Researcher: How does a nanobody grip a surface that mixes exposed aromatic rings with charged groups, burying the former without stranding the latter away from water? That is the problem posed by this site on an RmlD-like substrate binding domain-containing protein from Bacillus.

Target sequence: MKKLLILGASGLIGKALAEQVREDFKIYATYHSAVNRTVSERDIQLDVGDPGAAGSLISSIRPDITVSCLRGDFSAQLKFHQELAEAMKDGNSMLYYFSTANVFDGDFSKHHNENDMPQSQTDYGRFKIRCESMLQGVLGERAAIIRIPAIWGKKSQRLSHLKDALQKKEGMEAYTNLACNHLTDVQLARAVSYMMENRLKGIFHLGTKDMLSQFAFAARLAERLPGNQESIRPVIFEDEHNSYHFGLESIRQDIPPHLVFSHDDMIEELLK

Starting nanobody: EVQLVESGGGLVQAGGSLRLSCVASGIDDDSVLLAWYRQPPGNERDWVATIFVGRTSYADSVKGRFTVSRDNAKNTLYLQMNSLEPEDTATYYCWDQDNFIWGQGTLVTVSS

Modelled complex:
């Protein structure tokens, strides 16, 4: 049975992935706080700030696949991932690194596919671009980059907060001219499981195949949830004559159609 | 748990200035849509200002007087309020639209 190392396994994505593949891999999972363990019988405490931690994980476990779902301090993460890549460079293992739609937050004139050049106006987006470049520079095609939009789950704070907002009759604003895509944690885990099983390489944009404005997405969720749908008020961001695009398009041909989801599929999965 | 905590409210004379802060904790680093709202006493909550990846927009009633900004390193949203008027009296809330969460609010009272 192949060995899988999940870095940052206690979050929404890490938990969903561990559950999806628990019968396919010998899973080693890292957590930061003891209260967040229990995704695997092989849970490992990790402080990304500890020098040599990445090297120790690789040398001790010798994983066939590593997936990084880490969050936290950008500088500490960059150093950790650089050490991780150095420890992996002479081997044959794959790294799947979660990146972000924010690598394109310097250009809202269009949605972006895997061939588009990243450019970012935020510290977060720039940090992710630096990690992508460093990882691919050290590992080449063994560093697969997975860019994702906002990820939702049945137990996510995003969903619980939306439910709470709908019970309030004070309203919330949602932009009609700002569009993106979404995905559930479960659907993301299914797609990534396929990618790992087939050792797919390169850059992946994982999100719904269609785009919705923030208003349209929130309204569709609200139709299926208790509360006051009129609490969601449509507004225009900046200039009513402009459209702002923050979606991840995909031009990949190697993800099967049953793992390419529409917003209808995503919302049904989230709310069933 | 994600929390937004506002501070910096208080009593100020008309024509004065205040700076409000909203500190996020436990929030995802990918939040790009942050806003300020205010609720005048006995009234509905009204939109004040939005910041979207460094782009800002403002309600007409506060344009030229209020400035929203973000310290990315501290994950902190600011509202600089200048030339305050009695009509600006309200509880001010920060809102994270990516995570659908309100802060607890901070009271601003502008005396004439």
């Amino acid at each position: 049975m192949k060995k899988l190392l999940i870095l940052g396994a206690s979050g929404l994505i890490g938990k969903a992935l561990a559950e999806q593949v628990r019968e396919d891999f010998k899973i080693y999972a890292t957590y930061h706080s003891a209260v967040n363990r229990t995704v695997s019988e092989r849970d490992i405490q990790l402080d990304v700030g500890d020098p040599g931690a990445a090297g120790s994980l690789i040398s001790s476990i010798r994983p066939d696949i590593t997936v990084s779902c880490l969050r936290g301090d950008f500088s500490a993460q960059l150093k950790f991932h650089q050490e991780l890549a150095e420890a992996m460079k002479d081997g044959n293992s794959m790294l799947y690194y979660f990146s972000t739609a924010n690598v394109f937050d310097g250009d809202f004139s269009k949605h972006h596919n895997e061939n588009d050049m990243p450019q970012s106006q935020t510290d977060y987006g720039r940090f992710k671009i630096r990690c992508e470049s460093m990882l691919q520079g050290v590992l080449g095609e063994r560093a697969a980059i997975i860019r994702i939009p906002a990820i939702w789950g049945k137990k996510s704070q995003r969903l619980s907060h939306l439910k709470d907002a709908l019970q309030k009759k004070e309203g919330m604003e949602a932009y009609t001219n700002l569009a993106c895509n979404h995905l559930t944690d479960v659907q993301l885990a299914r797609a990534v499981s396929y990618m790992m099983e087939n050792r797919l390489k390169g850059i992946f944009h994982l999100g719904t195949k269609d785009m919705l404005s923030q208003f349209a997405f929130a309204a569709r969720l609200a139709e299926r949830l208790p509360g006051n749908q009129e609490s969601i008020r449509p507004v225009i961001f900046e200039d009513e004559h402009n459209s702002y695009h923050f979606g991840l398009e995909s031009i990949r041909q190697d993800i099967p159609p049953h793992l390419v989801f529409s917003h209808d599929d995503m919302i049904e999965e989230l709310l069933k | 748990e994600v929390q937004l905590v506002e501070s910096g409210g208080g009593l100020v004379q008309a024509g004065g200035s205040l700076r409000l802060s909203c500190v996020a904790s436990g929030i995802d680093d990918d939040s790009v849509l942050l806003a300020w709202y205010r609720q005048p006493p006995g009234n509905e909550r009204d939109w004040v200002a939005t910041i979207f990846v460094g782009r800002t927009s403002y309600a007409d009633s506060v344009k030229g007087r209020f400035t929203v900004s973000r310290d990315n390193a501290k994950n902190t949203l600011y509202l600089q309020m200048n030339s305050l008027e009695p009509e600006d009296t309200a509880t001010y809330y920060c809102w994270d639209q990516d995570n659908f969460i309100w802060g607890q609010g901070t009271l601003v009272t502008v005396s004439s």

Modeller: Every structure and binding outcome here is a prediction, with no measurement behind it. Numbering runs sequentially along each chain, without an antibody scheme. Mutations are all in the binder, and each trial is compared with the incumbent, the best design so far.

Researcher: The first trial is p.Phe100Tyr in CDR3. Phe100 rests against the target's Trp152, His161, Leu162 and Met172. What does a hydroxyl do there?

Modeller: It gives a predicted gain and is kept. Tyr100 retains all those neighbors except His161. Elsewhere, binder Trp102 gains a hydrogen bond to the target's Gly171 backbone, and binder Arg55 stops packing on Glu238. The hydroxyl has no evident partner, so the benefit may come from a small shift in seating.

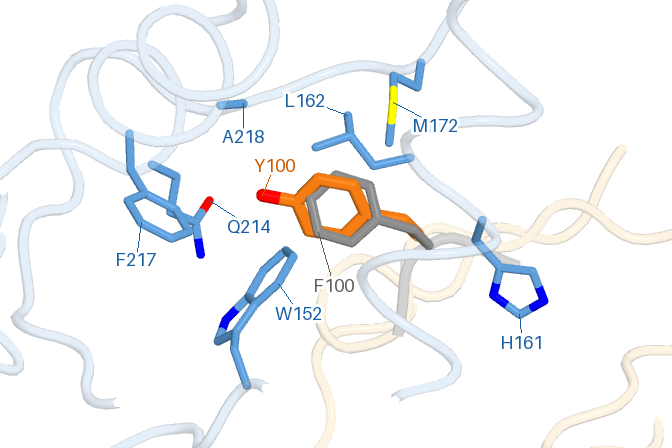
The p.Phe100Tyr site near target Trp152, His161, Leu162 and Met172, with the old side chain gray, the new one orange and target residues blue. In every panel, a dashed line is a polar contact in that particular model; the discussion ignores those that don't recur across predictions.

Researcher: What about p.Phe52Leu with p.Tyr100Ala? Phe52, in CDR2, touches target Phe108 and Phe237, while Tyr100 covers Trp152, Leu162 and Met172.

Modeller: The pair is strongly disfavored by the calculation, and no reliable pose emerges. Alanine would leave a hydrophobic patch largely uncovered, but this trial cannot divide the blame.

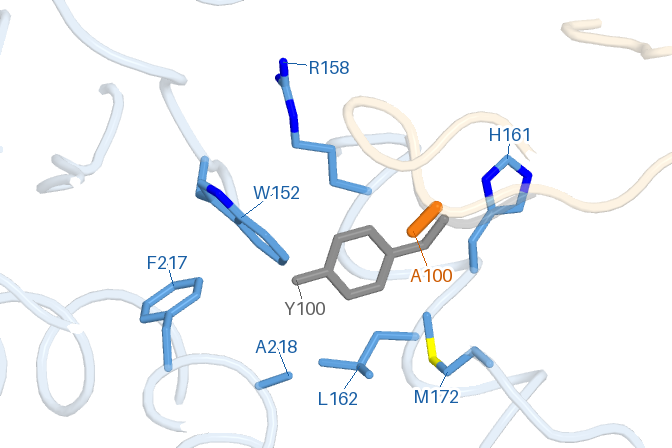
The p.Tyr100Ala mutation laid onto the earlier pose, near target Trp152, Leu162 and Met172.

Researcher: And p.Asn99Asp in CDR3, where the backbone hydrogen-bonds to target His161?

Modeller: That is computed to be unfavorable. Asp99 keeps the bond and adds a salt bridge to target Arg158. Perhaps the ion pair fails to repay the cost of removing water from a carboxylate.

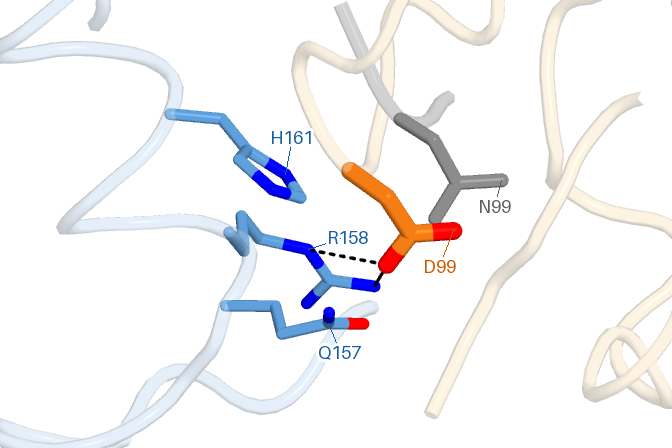
The p.Asn99Asp site with target Gln157, Arg158 and His161.

Researcher: Ser57, in CDR2, lies against target Glu238. How does p.Ser57Thr fare?

Modeller: It is a predicted loss, with the binder's placement now uncertain. The extra methyl might crowd the site, but there are no dependable contacts to check.

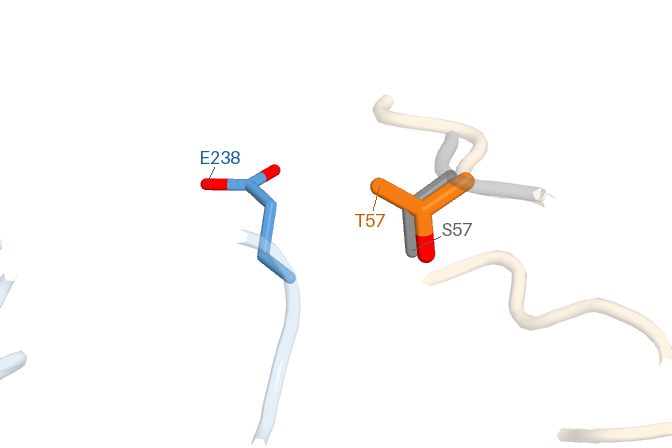
The p.Ser57Thr site beside target Glu238.

Researcher: Suppose p.Phe52Ile accompanies p.Asn99Asp, changing the residues that meet target Phe108 and Phe237, and His161, respectively.

Modeller: This is expected to be a much weaker binder, and it finds no convincing pose. Asp99 alone costs less, suggesting that isoleucine adds to the damage.

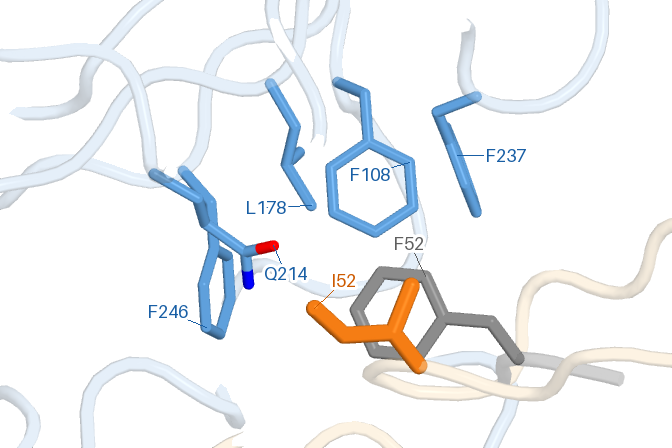
The p.Phe52Ile site among target Phe108, Leu178, Phe237 and Phe246.

Researcher: Next come p.Val53Ala in CDR2 and p.Gln97Asn in CDR3. Val53 touches target Asp105, Phe108 and Thr122. Gln97 packs against Tyr175 and Gln214, and hydrogen-bonds to Gln214 and the Glu173 backbone.

Modeller: Together they bring a large predicted gain and enter the incumbent. Ala53 keeps Asp105 and Phe108. Asn97 keeps Tyr175 and the bond to Gln214, but loses the one to Glu173. Shorter side chains may let the loops settle more comfortably, though neither mutation can be credited alone.

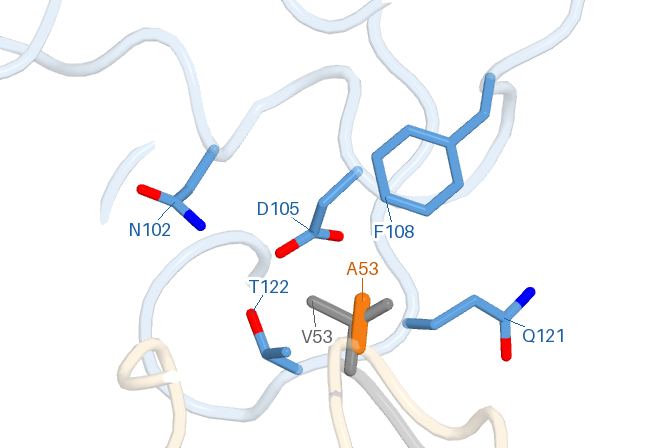
The p.Val53Ala site near target Asp105, Phe108 and Thr122.

Researcher: Val32, in CDR1, has no consistent contact with the target. What happens with p.Val32Leu?

Modeller: The calculation disfavors it, even though Leu32 reaches target Phe108 and Phe246. Binder Asp30 also shifts, trading Thr122 and Asp123 for Asn102 and Tyr124. These contacts offer no clear explanation for the loss.

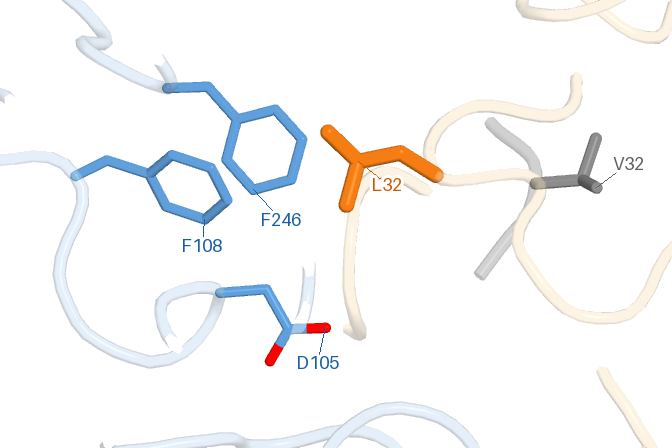
The p.Val32Leu site with target Asp105, Phe108 and Phe246.

Researcher: Now take p.Asp29Tyr in CDR1 with p.Phe52Leu and p.Gly54Val in CDR2. Asp29 sits against target Phe74 and Tyr124, Phe52 against Phe108, Phe237 and Phe246, and Gly54 just grazes Gln121.

Modeller: The combination is computed to be favorable, and all three carry forward. Tyr29 only brushes Tyr124, Leu52 exchanges Phe246 for Tyr244, and Val54 packs against Gln121. Binder Asp28 meets Arg71, and Asp30 again moves away from the like-charged Asp123. Added packing and less repulsion could both help, but the individual contributions are unresolved.

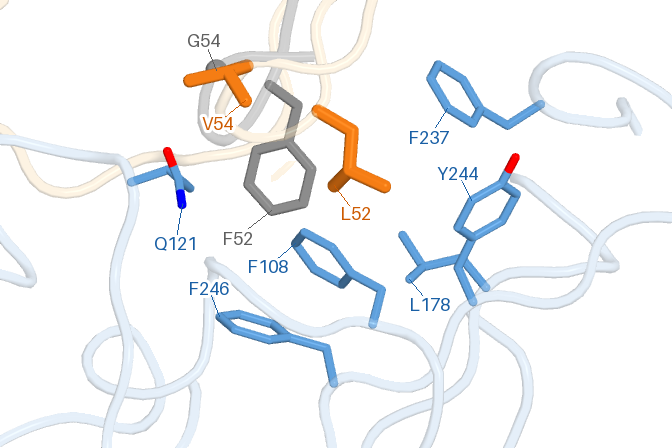
The p.Phe52Leu and p.Gly54Val sites near target Phe108, Gln121, Phe237 and Tyr244.

Researcher: What if p.Leu52Phe restores the ring, where leucine touches target Phe108, Phe237 and Tyr244?

Modeller: The result is a predicted loss. Phe52 keeps those neighbors and adds Leu178, and new backbone hydrogen bonds appear elsewhere, but binder Ala53 loses Asp105. The rigid ring may fit less well. Leucine is thus preferred in this setting, which casts suspicion on Ala100 in the earlier pair.

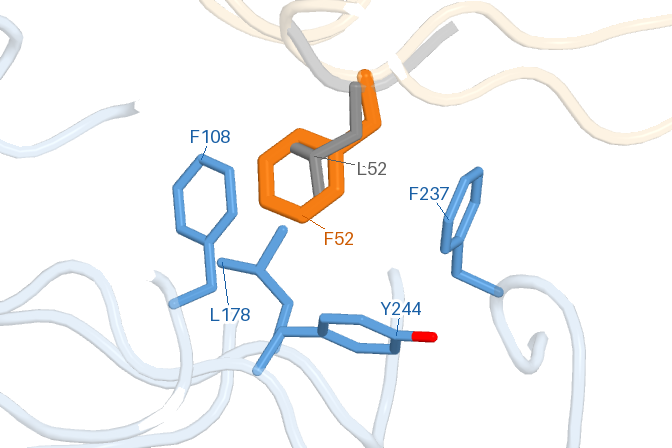
The p.Leu52Phe site among target Phe108, Leu178, Phe237 and Tyr244.

Researcher: Leu33, in CDR1, leans on target Tyr175. How about p.Leu33Val?

Modeller: It is favored by the calculation and joins the incumbent. Val33 still meets Tyr175, while binder Asn72 and Asn99 gain packing against target Tyr124 and Arg158, respectively. Less bulk may permit a closer approach.

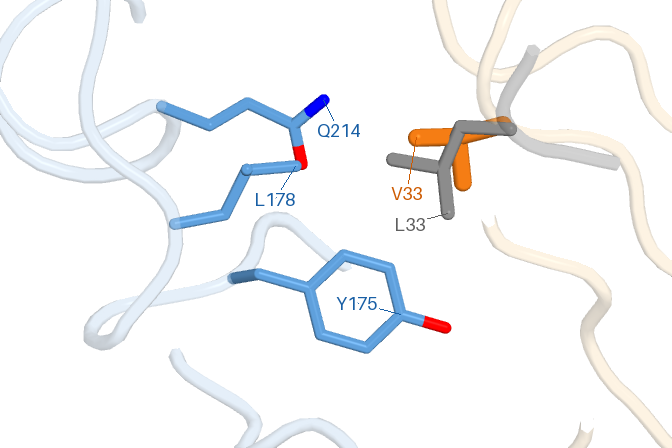
The p.Leu33Val site with target Tyr175, Leu178 and Gln214.

Researcher: Leu52 now touches target Phe108, Leu178, Phe237 and Tyr244. What does its isomer do, in p.Leu52Ile?

Modeller: That variant is expected to be a weaker binder. Ile52 reaches only the two phenylalanines, and the packing just gained by Asn72 and Asn99 disappears. Branching next to the backbone probably gives the wrong shape for this pocket.

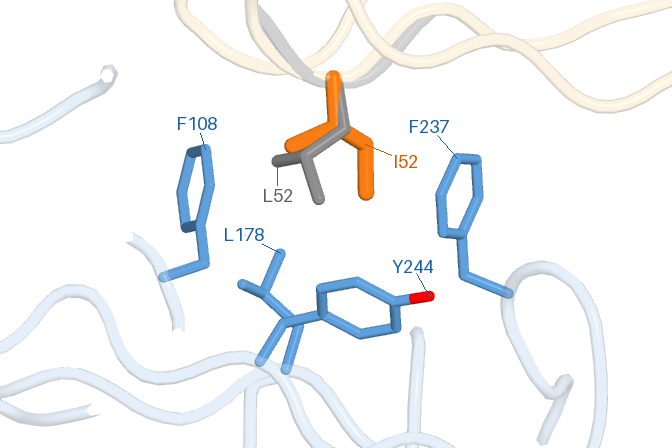
The p.Leu52Ile site among target Phe108, Leu178, Phe237 and Tyr244.

Researcher: Consider p.Tyr29Met with p.Asn99Asp. In the incumbent, Tyr29 lies against target Gly72, Phe74 and Tyr124. Asn99 packs on and hydrogen-bonds to Arg158, with its backbone bound to His161.

Modeller: A large predicted loss follows, with no trustworthy pose. Asp99 is already suspect, and flexible methionine may replace a flat ring poorly, but their effects cannot be separated.

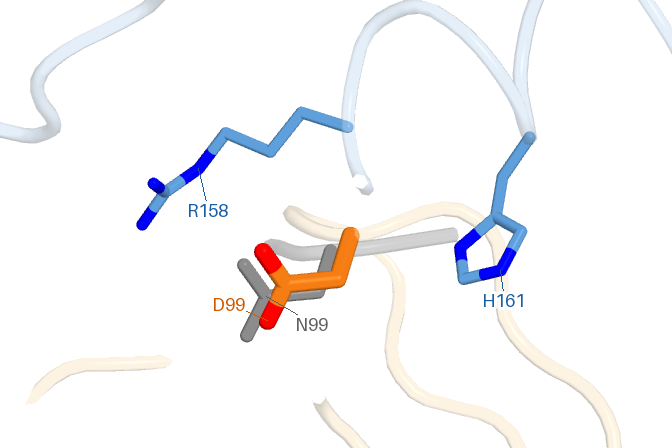
The p.Asn99Asp mutation laid onto the earlier pose, beside target Arg158 and His161.

Researcher: And p.Arg55Val in CDR2? Arg55 packs against target Phe237 and Tyr244, hydrogen-bonds to Tyr244 and forms a salt bridge with Glu238.

Modeller: It is computed to be unfavorable. Val55 retains only Phe237, presumably because it lacks both arginine's reach and its charged, hydrogen-bonding tip.

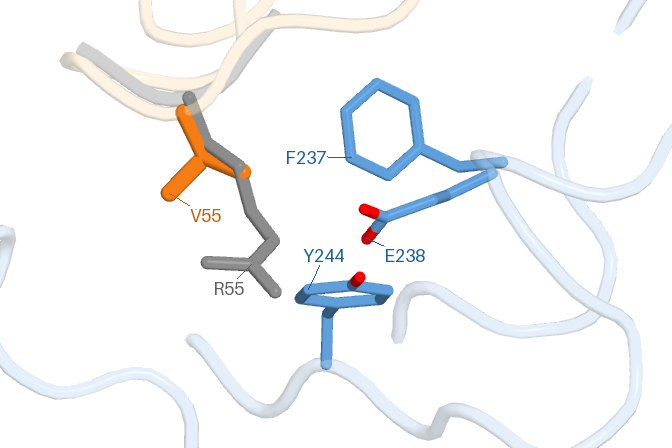
The p.Arg55Val site with target Phe237, Glu238 and Tyr244.

Researcher: What about p.Tyr29Phe, removing the hydroxyl from the ring that meets target Gly72, Phe74 and Tyr124?

Modeller: The calculation strongly disfavors it. Phe29 makes no lasting target contact, and binder Asn99 loses its packing on Arg158. The hydroxyl may help position the loop, although no hydrogen bond to the target accounts for this.

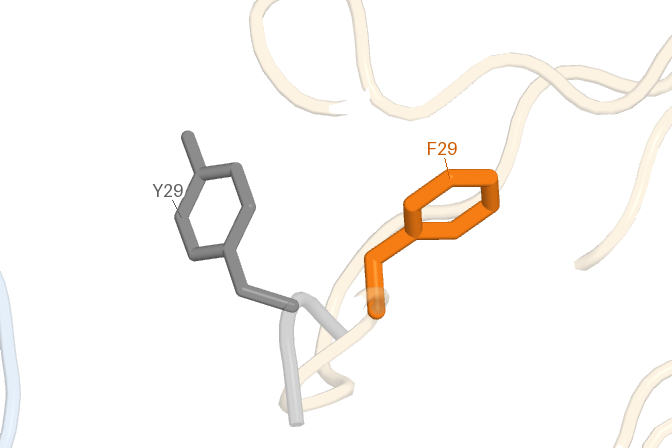
The p.Tyr29Phe site with the old binder laid onto the new pose, and no target residue near enough to draw.

Researcher: Which design comes out best overall?

Modeller: The one carrying p.Asp29Tyr, p.Leu33Val, p.Phe52Leu, p.Val53Ala, p.Gly54Val, p.Gln97Asn and p.Phe100Tyr. It is expected to be a much stronger binder than the start, and its interface is confidently modelled.

Final sequence: EVQLVESGGGLVQAGGSLRLSCVASGIDYDSVVLAWYRQPPGNERDWVATILAVRTSYADSVKGRFTVSRDNAKNTLYLQMNSLEPEDTATYYCWDNDNYIWGQGTLVTVSS

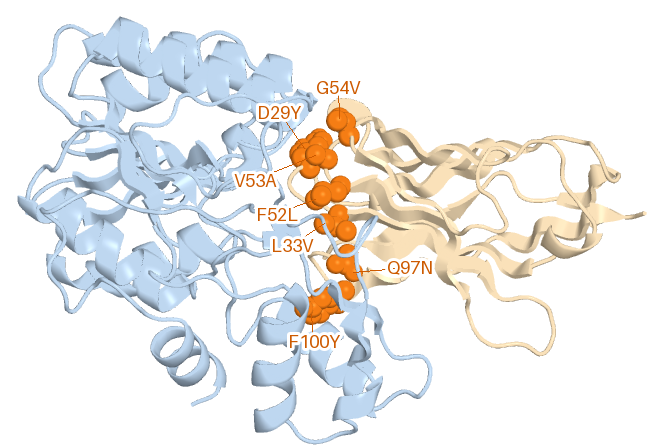
The final complex, with the target pale blue, the binder pale orange and side chains differing from the start as orange spheres.

Researcher: So what does this target want from a binder?

Modeller: The predictions favor well-fitted packing at three patches: binder Tyr100 on Trp152, Leu162 and Met172; Leu52 among Phe108, Leu178, Phe237 and Tyr244; and Tyr29 against Gly72, Phe74 and Tyr124. They also favor compact Val33 on Tyr175, long, positive Arg55 by Glu238, and neutral Asn99 by Arg158. Ala53, Val54 and Asn97 have support only within combinations.

They discourage aspartate at 99, isoleucine or phenylalanine at 52, extra bulk at 32 or 57, and removing either tyrosine's hydroxyl. At this site, an added contact, even a salt bridge, does not ensure a predicted gain.